The target was an MTH1187 family thiamine-binding protein from the TACK group, with the sequence: MTVVADLSIMPVGEGTSLSKYVKRAVEELKRFGLKVDVGAMSTSVEAETTEEIFKAFEKAKEALFEMGAKRVYMVIKIDERRDKPISIESKKSAVLK

The starting binder was an antibody Fv: VH: QVQLLESGAELARPGASVKLSCKASGYDFTNSDMQWVRQRPGQGLEWIGAIMVFSDTKRYSQKFKGKATLTADTSSSTASMQLSSLASEDSAVYYCARLGYSKSYWGQGTSVTVSS VL: DIQMTQSPSSLSASLGGKVTITCKANQDIRKDVAWYQHKPGKGPRLLIYYASKLRSGISSRFSGSGSGRDYSFSISNLEPEDAATYYCLQNYREPGTFGGGTKLEIK

Here is the predicted structure of the unmutated complex.
């Protein structure tokens, strides 16, 4: 893979219990076909291109609107590497050595 | 290599049930959505439903609610579809598939024949 | 459900020729359409995704285009192995829906 990204996503104005929205977003990312790793503060994904990332995250956003959200807030971080492969595991492993 | 290996052909009588299986390999089975599609003789492809293995969330086409039941077993990396109350119109080739944005993996198809 | 109207339902063409198949959605699907080749005894094979993107390892004889509700798929320089049934599939909204298919014969 050449791209690793993070998504933090939440509806605005839907109260304090947000896990159902995060669960639905994770489901949409998996349905899109990305490898997904759910973390404490965000969800990490792997893709071959940033275009895939943006398409997948758009689908996750639309899913929250379909659940009845009126406003959705997203924070996205993207790391693209063209000199060697990266993965969620390789990034974690590099820190833990 | 991603592989989806479907169970063998089924011959059933009207009113019976069959269970089709789809064994996945070459990827993390829990990090996927497994979809089911059929093709009746002389007809096109029909979406039946999908199971999100991660959350055990199941979705069905309206036509197949009550007809199809989807399950997944993570210990064996196997998705299954049970078809109940079989009728002649259920005779078809049934596919499991992992459908993504730029990648697509399909089983070889399982033939189900319902005859009296 | 999003309806996909595919035409023609069947098609006959000569080796070396070119064919074009169309799909029309009943609503804007924002290019979220894929094109599949299906031969008997095998699972469908993805050729084109997101309306115009060629899947890695697929011949550039295959192409796709379109936007909004209207999409087309073409095969140039036809070869004998192109004889198959071709389907469009929309991925914009669940459930994904297939076009009715186009059976291509090479004469």

The site was largely helical and highly charged. Target residues E27, K30 and R31 faced mainly the heavy chain, while E51, K55, E58, K59 and E66 faced mainly the light chain. Binder residues carry the prefix H: (heavy) or L: (light), target residues have none, and numbering is sequential along each chain. All structures and effects were computed rather than measured, each effect resting on a score for the predicted interface.

## Trial 1: H:T57K and L:K53F

H:T57 had hydrogen-bonded to E27, and L:K53 had formed a salt bridge with E51. Replacing them was computed to be unfavorable. H:K57 paired with E27, but L:F53 found no stable partner, and the bonds from H:S55 to E27 and L:R93 to E66 disappeared. These losses probably outweighed the new bridge.

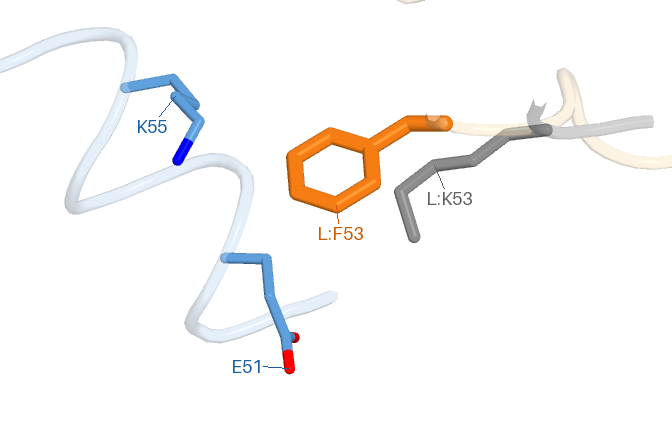
L:K53F near E51 and K55, with the old side chain gray, the new one orange and target residues blue. Only one of the repeated predictions is pictured each time, with dashes for its possible hydrogen bonds; a bond that most other predictions lack is treated as absent in the text.

## Trial 2: H:T57D and L:K53R

The same partners of E27 and E51 became aspartate and arginine. Predicted affinity decreased. L:R53 preserved the bridge to E51, whereas H:D57 put a negative charge beside E27, making repulsion the likelier cause.

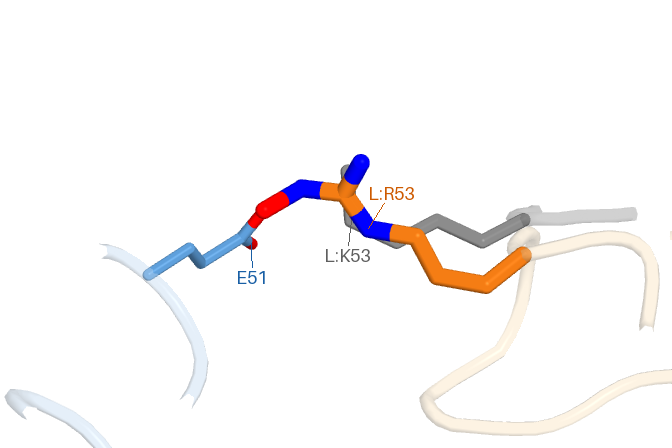
L:K53R beside target E51.

## Trial 3: H:D33W, H:Y101K and L:N91W

H:D33 had rested against R31, and the L:N91 backbone had bonded to K59. H:Y101 had contacted F32, E52 and K55, sharing a backbone hydrogen bond with F32. The mutations were predicted to be very harmful. The new residues could not be placed reliably, so no contacts explained the result.

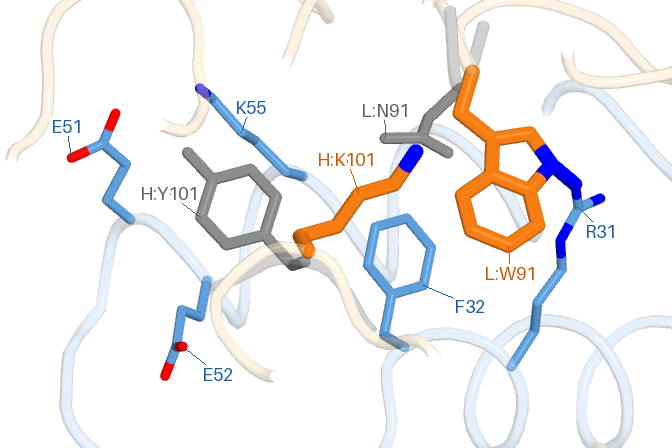
H:Y101K and L:N91W with target R31, F32, E51, E52 and K55.

## Trial 4: H:F54L, H:R98K and H:L99V

H:F54 had covered V26 and K30, while H:R98 grazed G33 and H:L99 grazed R31. The variant was inferior by the score. H:L54 scarcely reached K30, H:K98 had no lasting contact, and H:V99 remained marginal. Reduced packing and loss of the H:S55 bond to E27 may have outweighed gains elsewhere.

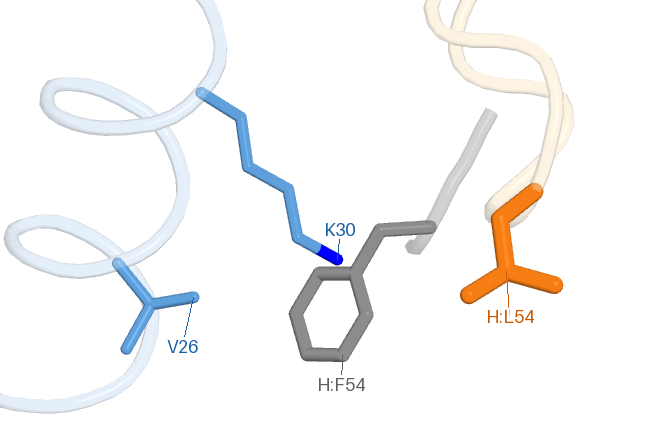
H:F54L beside target V26 and K30.

## Trial 5: H:F54D, H:R59H and L:Y92Q

Originally, H:F54 lay against V26 and K30, H:R59 sat near the like-charged R31, and the L:Y92 backbone bonded to K59. The mutations were predicted to be harmless, but offered no gain and were not kept. H:D54 formed a salt bridge with K30, H:H59 lost contact, and L:Q92 retained the backbone bond. Better electrostatics perhaps compensated for the missing ring.

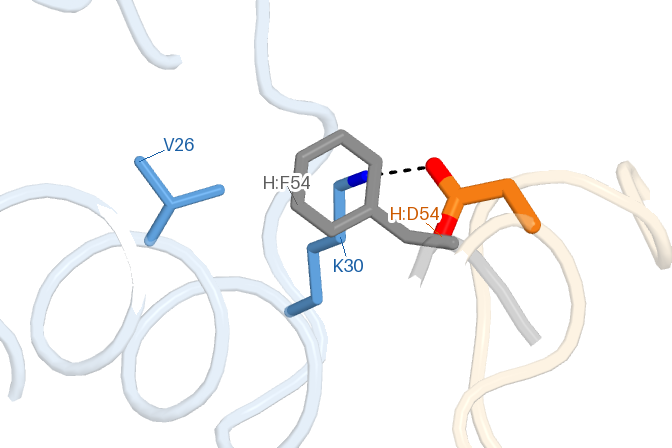
H:F54D beside target V26 and K30.

## Trial 6: H:F54V, H:T57V and L:Y50D

These mutations replaced the ring on V26 and K30, a hydroxyl bonded to E27, and a tyrosine bonded to K55. Together they were computed to be unfavorable. L:D50 paired with K55 but approached the acidic E51, and both valines made little or no contact. H:N31 and H:S55 also lost hydrogen bonds, suggesting a looser heavy-chain fit.

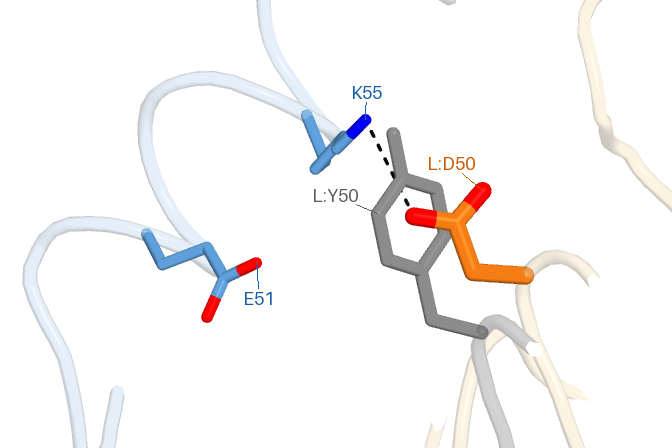
L:Y50D with target E51 and K55.

## Trial 7: H:G100D and H:Y101W

H:G100 had brushed R31 and F32, next to H:Y101 on F32, E52 and K55. Enlarging both decreased predicted affinity. Crowding was conceivable, but the modelled arrangement was too uncertain to show a cause.

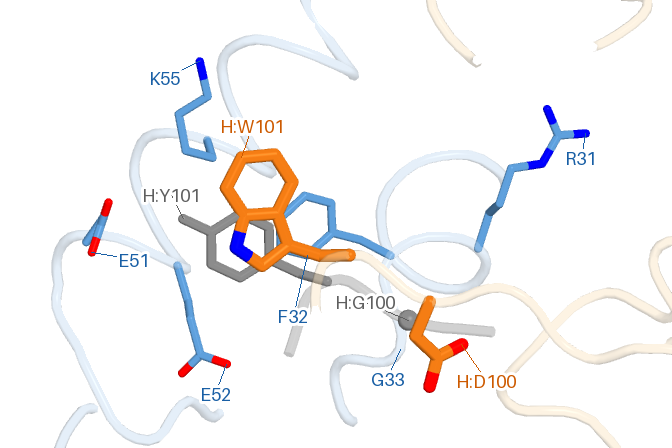
H:Y101W and H:G100D with target R31, F32, G33, E51, E52 and K55.

## Trial 8: L:E94L

L:E94 had lain against R31 and formed a salt bridge with it. Leucine was predicted to be helpful, and this variant replaced the start as the best design so far. L:L94 still contacted R31, which gained a hydrogen bond to the L:N91 backbone, while H:R59 now lay near R24 instead of R31. A nonpolar neighbor may have let R31 settle into a position worth more than the bridge.

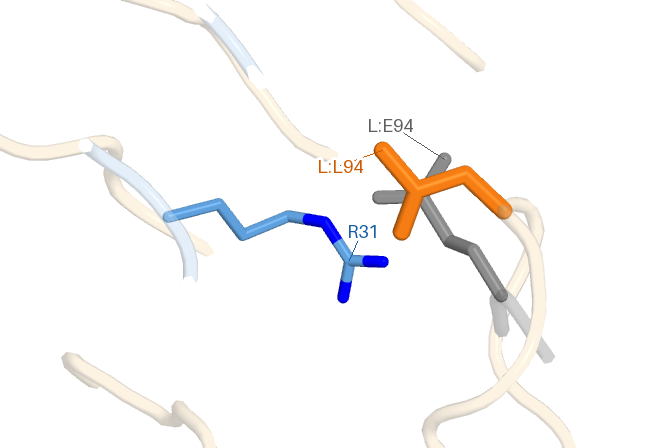
L:E94L beside target R31.

## Trial 9: H:S32G and H:Y101F

In the design carrying L:E94L, H:S32 grazed K30 and H:Y101 rested on F32 and K55. Predicted affinity hardly changed with the mutations, and they were dropped. H:G32 stayed peripheral, while H:F101 contacted F32, E52 and K55, suggesting that the ring mattered more than its hydroxyl.

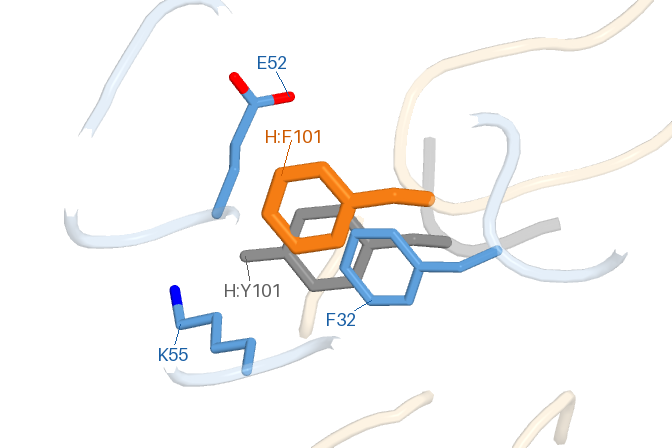
H:Y101F with target F32, E52 and K55.

## Trial 10: H:S102R

H:S102 had no persistent target contact in the best design so far. Arginine was computed to be neutral and was not retained. It formed a salt bridge with E52, whose benefit may have been offset by desolvating and immobilizing a long side chain.

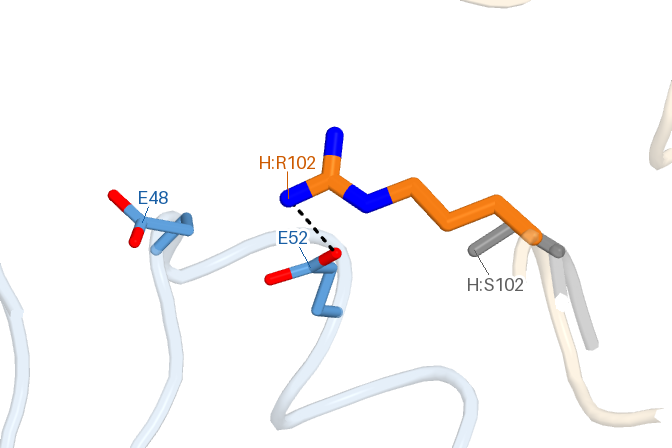
H:S102R with target E48 and E52.

## Trial 11: L:D32N, L:N91I and L:Y92F

All three residues had held K59, L:D32 by a salt bridge and the others through their backbones; L:N91 also bonded to R31. Their replacement was predicted to be harmful. The L:I91 and L:F92 backbones bonded to R31, and L:F92 lay against K59, but all three polar links to that lysine vanished, a plausible source of the penalty.

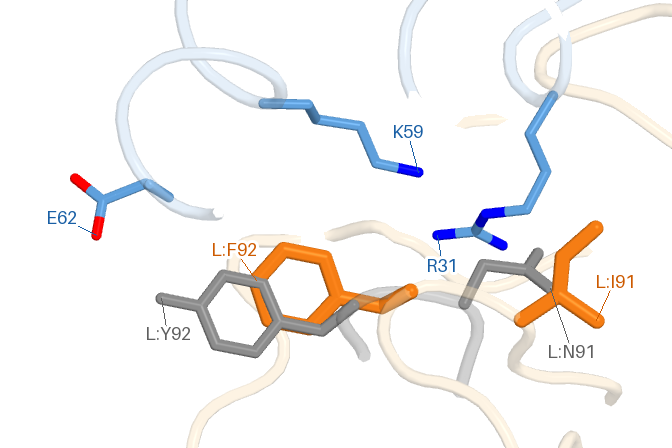
L:Y92F and L:N91I with target R31, K59 and E62.

## Trial 12: H:S55D and L:Y50F

H:S55 had touched K23 and hydrogen-bonded to E27, while L:Y50 lay against K55. Predicted affinity decreased sharply. L:F50 kept its packing, whereas H:D55 paired with K23 but sat near E27, which also lost its bond to H:T57. Repulsion from E27 probably contributed, along with hydrogen bonds lost at H:T30 and H:N31.

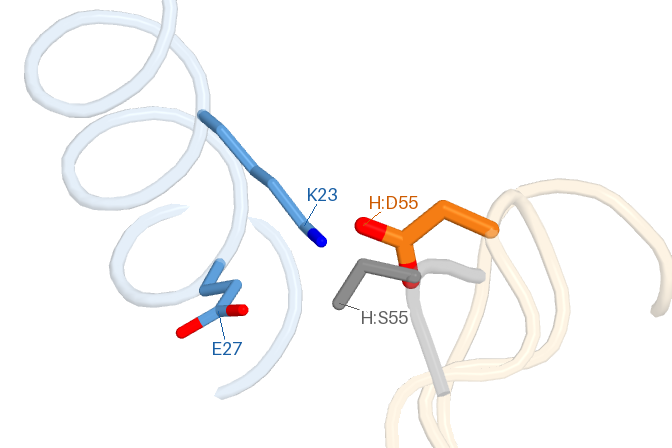
H:S55D with target K23 and E27.

## Trial 13: H:T57D

The threonine bonded to E27 again became aspartate, this time alone. The result was far inferior by the score. H:D57 lay close to E27, and H:S55 lost its contact with K23. Exchanging a hydrogen bond for two neighboring carboxylates likely explained the cost, supporting the interpretation of trial 2.

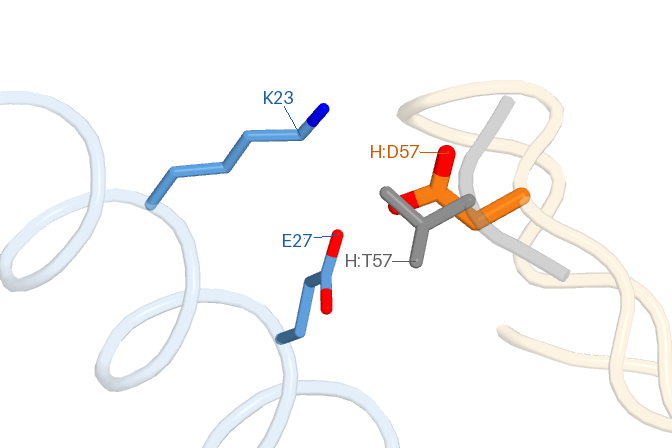
H:T57D with target K23 and E27.

## Trial 14: H:F54W, H:G100A and L:R93K

H:F54 had covered V26 and K30, H:G100 had brushed R31 and F32, and L:R93 had leaned on E66. The combination was computed to be favorable and was carried forward. H:W54 spread across K23, V26, E27 and K30, L:K93 formed a salt bridge with E66, and H:A100 touched only lightly. H:R98 gained bonds to the target backbone. Broader aromatic packing plausibly helped, although no mutation was tested alone.

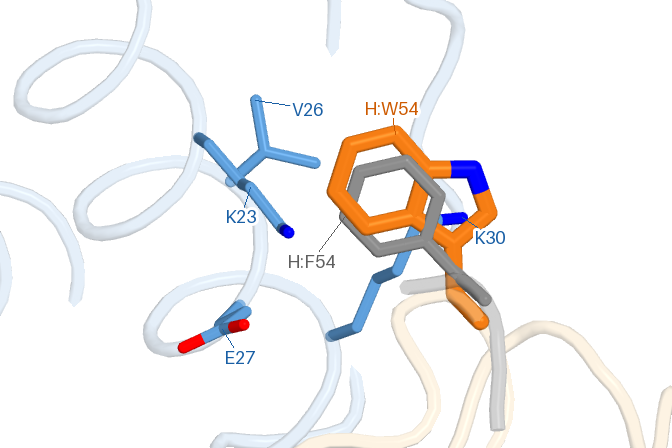
H:F54W with target K23, V26, E27 and K30.

## Trial 15: H:N31D and H:L99I

H:N31 had hydrogen-bonded to K30 and the L34 backbone, while H:L99 grazed R31. Predicted affinity increased over the best design so far, and both mutations were kept. H:D31 formed a salt bridge with K30 and H:D33 gained one with R31, although H:R98 lost its new bonds. H:I99 remained marginal. Charge matching was a likely reason, but an indirect contribution from isoleucine could not be excluded.

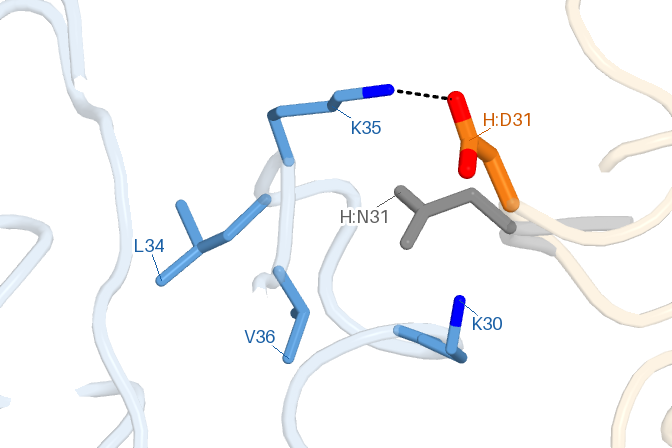
H:N31D with target K30, L34, K35 and V36.

## The resulting design

The best design overall combined H:N31D, H:F54W, H:L99I, H:G100A, L:R93K and L:E94L. It was far superior to the start by the score, and its interface was predicted with confidence.

Its sequence was: VH: QVQLLESGAELARPGASVKLSCKASGYDFTDSDMQWVRQRPGQGLEWIGAIMVWSDTKRYSQKFKGKATLTADTSSSTASMQLSSLASEDSAVYYCARIAYSKSYWGQGTSVTVSS VL: DIQMTQSPSSLSASLGGKVTITCKANQDIRKDVAWYQHKPGKGPRLLIYYASKLRSGISSRFSGSGSGRDYSFSISNLEPEDAATYYCLQNYKLPGTFGGGTKLEIK

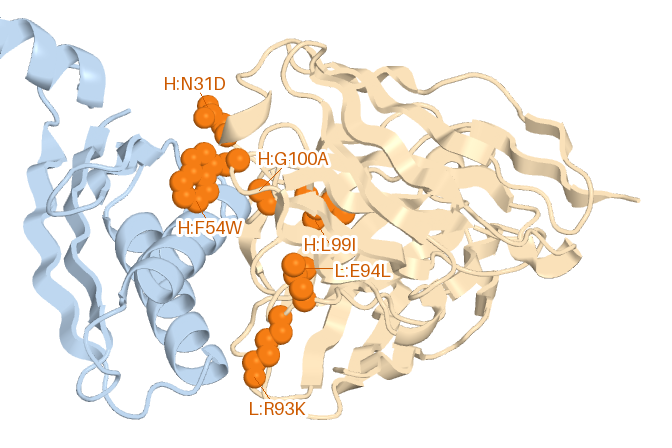
The final complex, with the target pale blue, the binder pale orange and side chains that differ from the start as orange spheres.

Along the target helix bearing K23 to R31, the predictions favored a broad aromatic at H:54, acids at H:31 and H:33 facing K30 and R31, and leucine at L:94 against R31. E27 was best served by small, neutral hydroxyl side chains at H:55 and H:57. Across the rest of the site, they favored a tyrosine-sized ring at H:101 over F32 and K55, and an acid at L:32 holding K59 together with the L:91 and L:92 backbones. Basic residues at L:30, L:53 and L:93 matched the target's glutamates.

The clearest thing to avoid was an acid beside E27. Combinations that put smaller aliphatic residues at H:54, removed the polar partners of K59, or placed lysine or tryptophan at H:101 were also disfavored. An added salt bridge did not by itself ensure higher predicted affinity; its value appeared to depend on the packing and hydrogen bonds around it.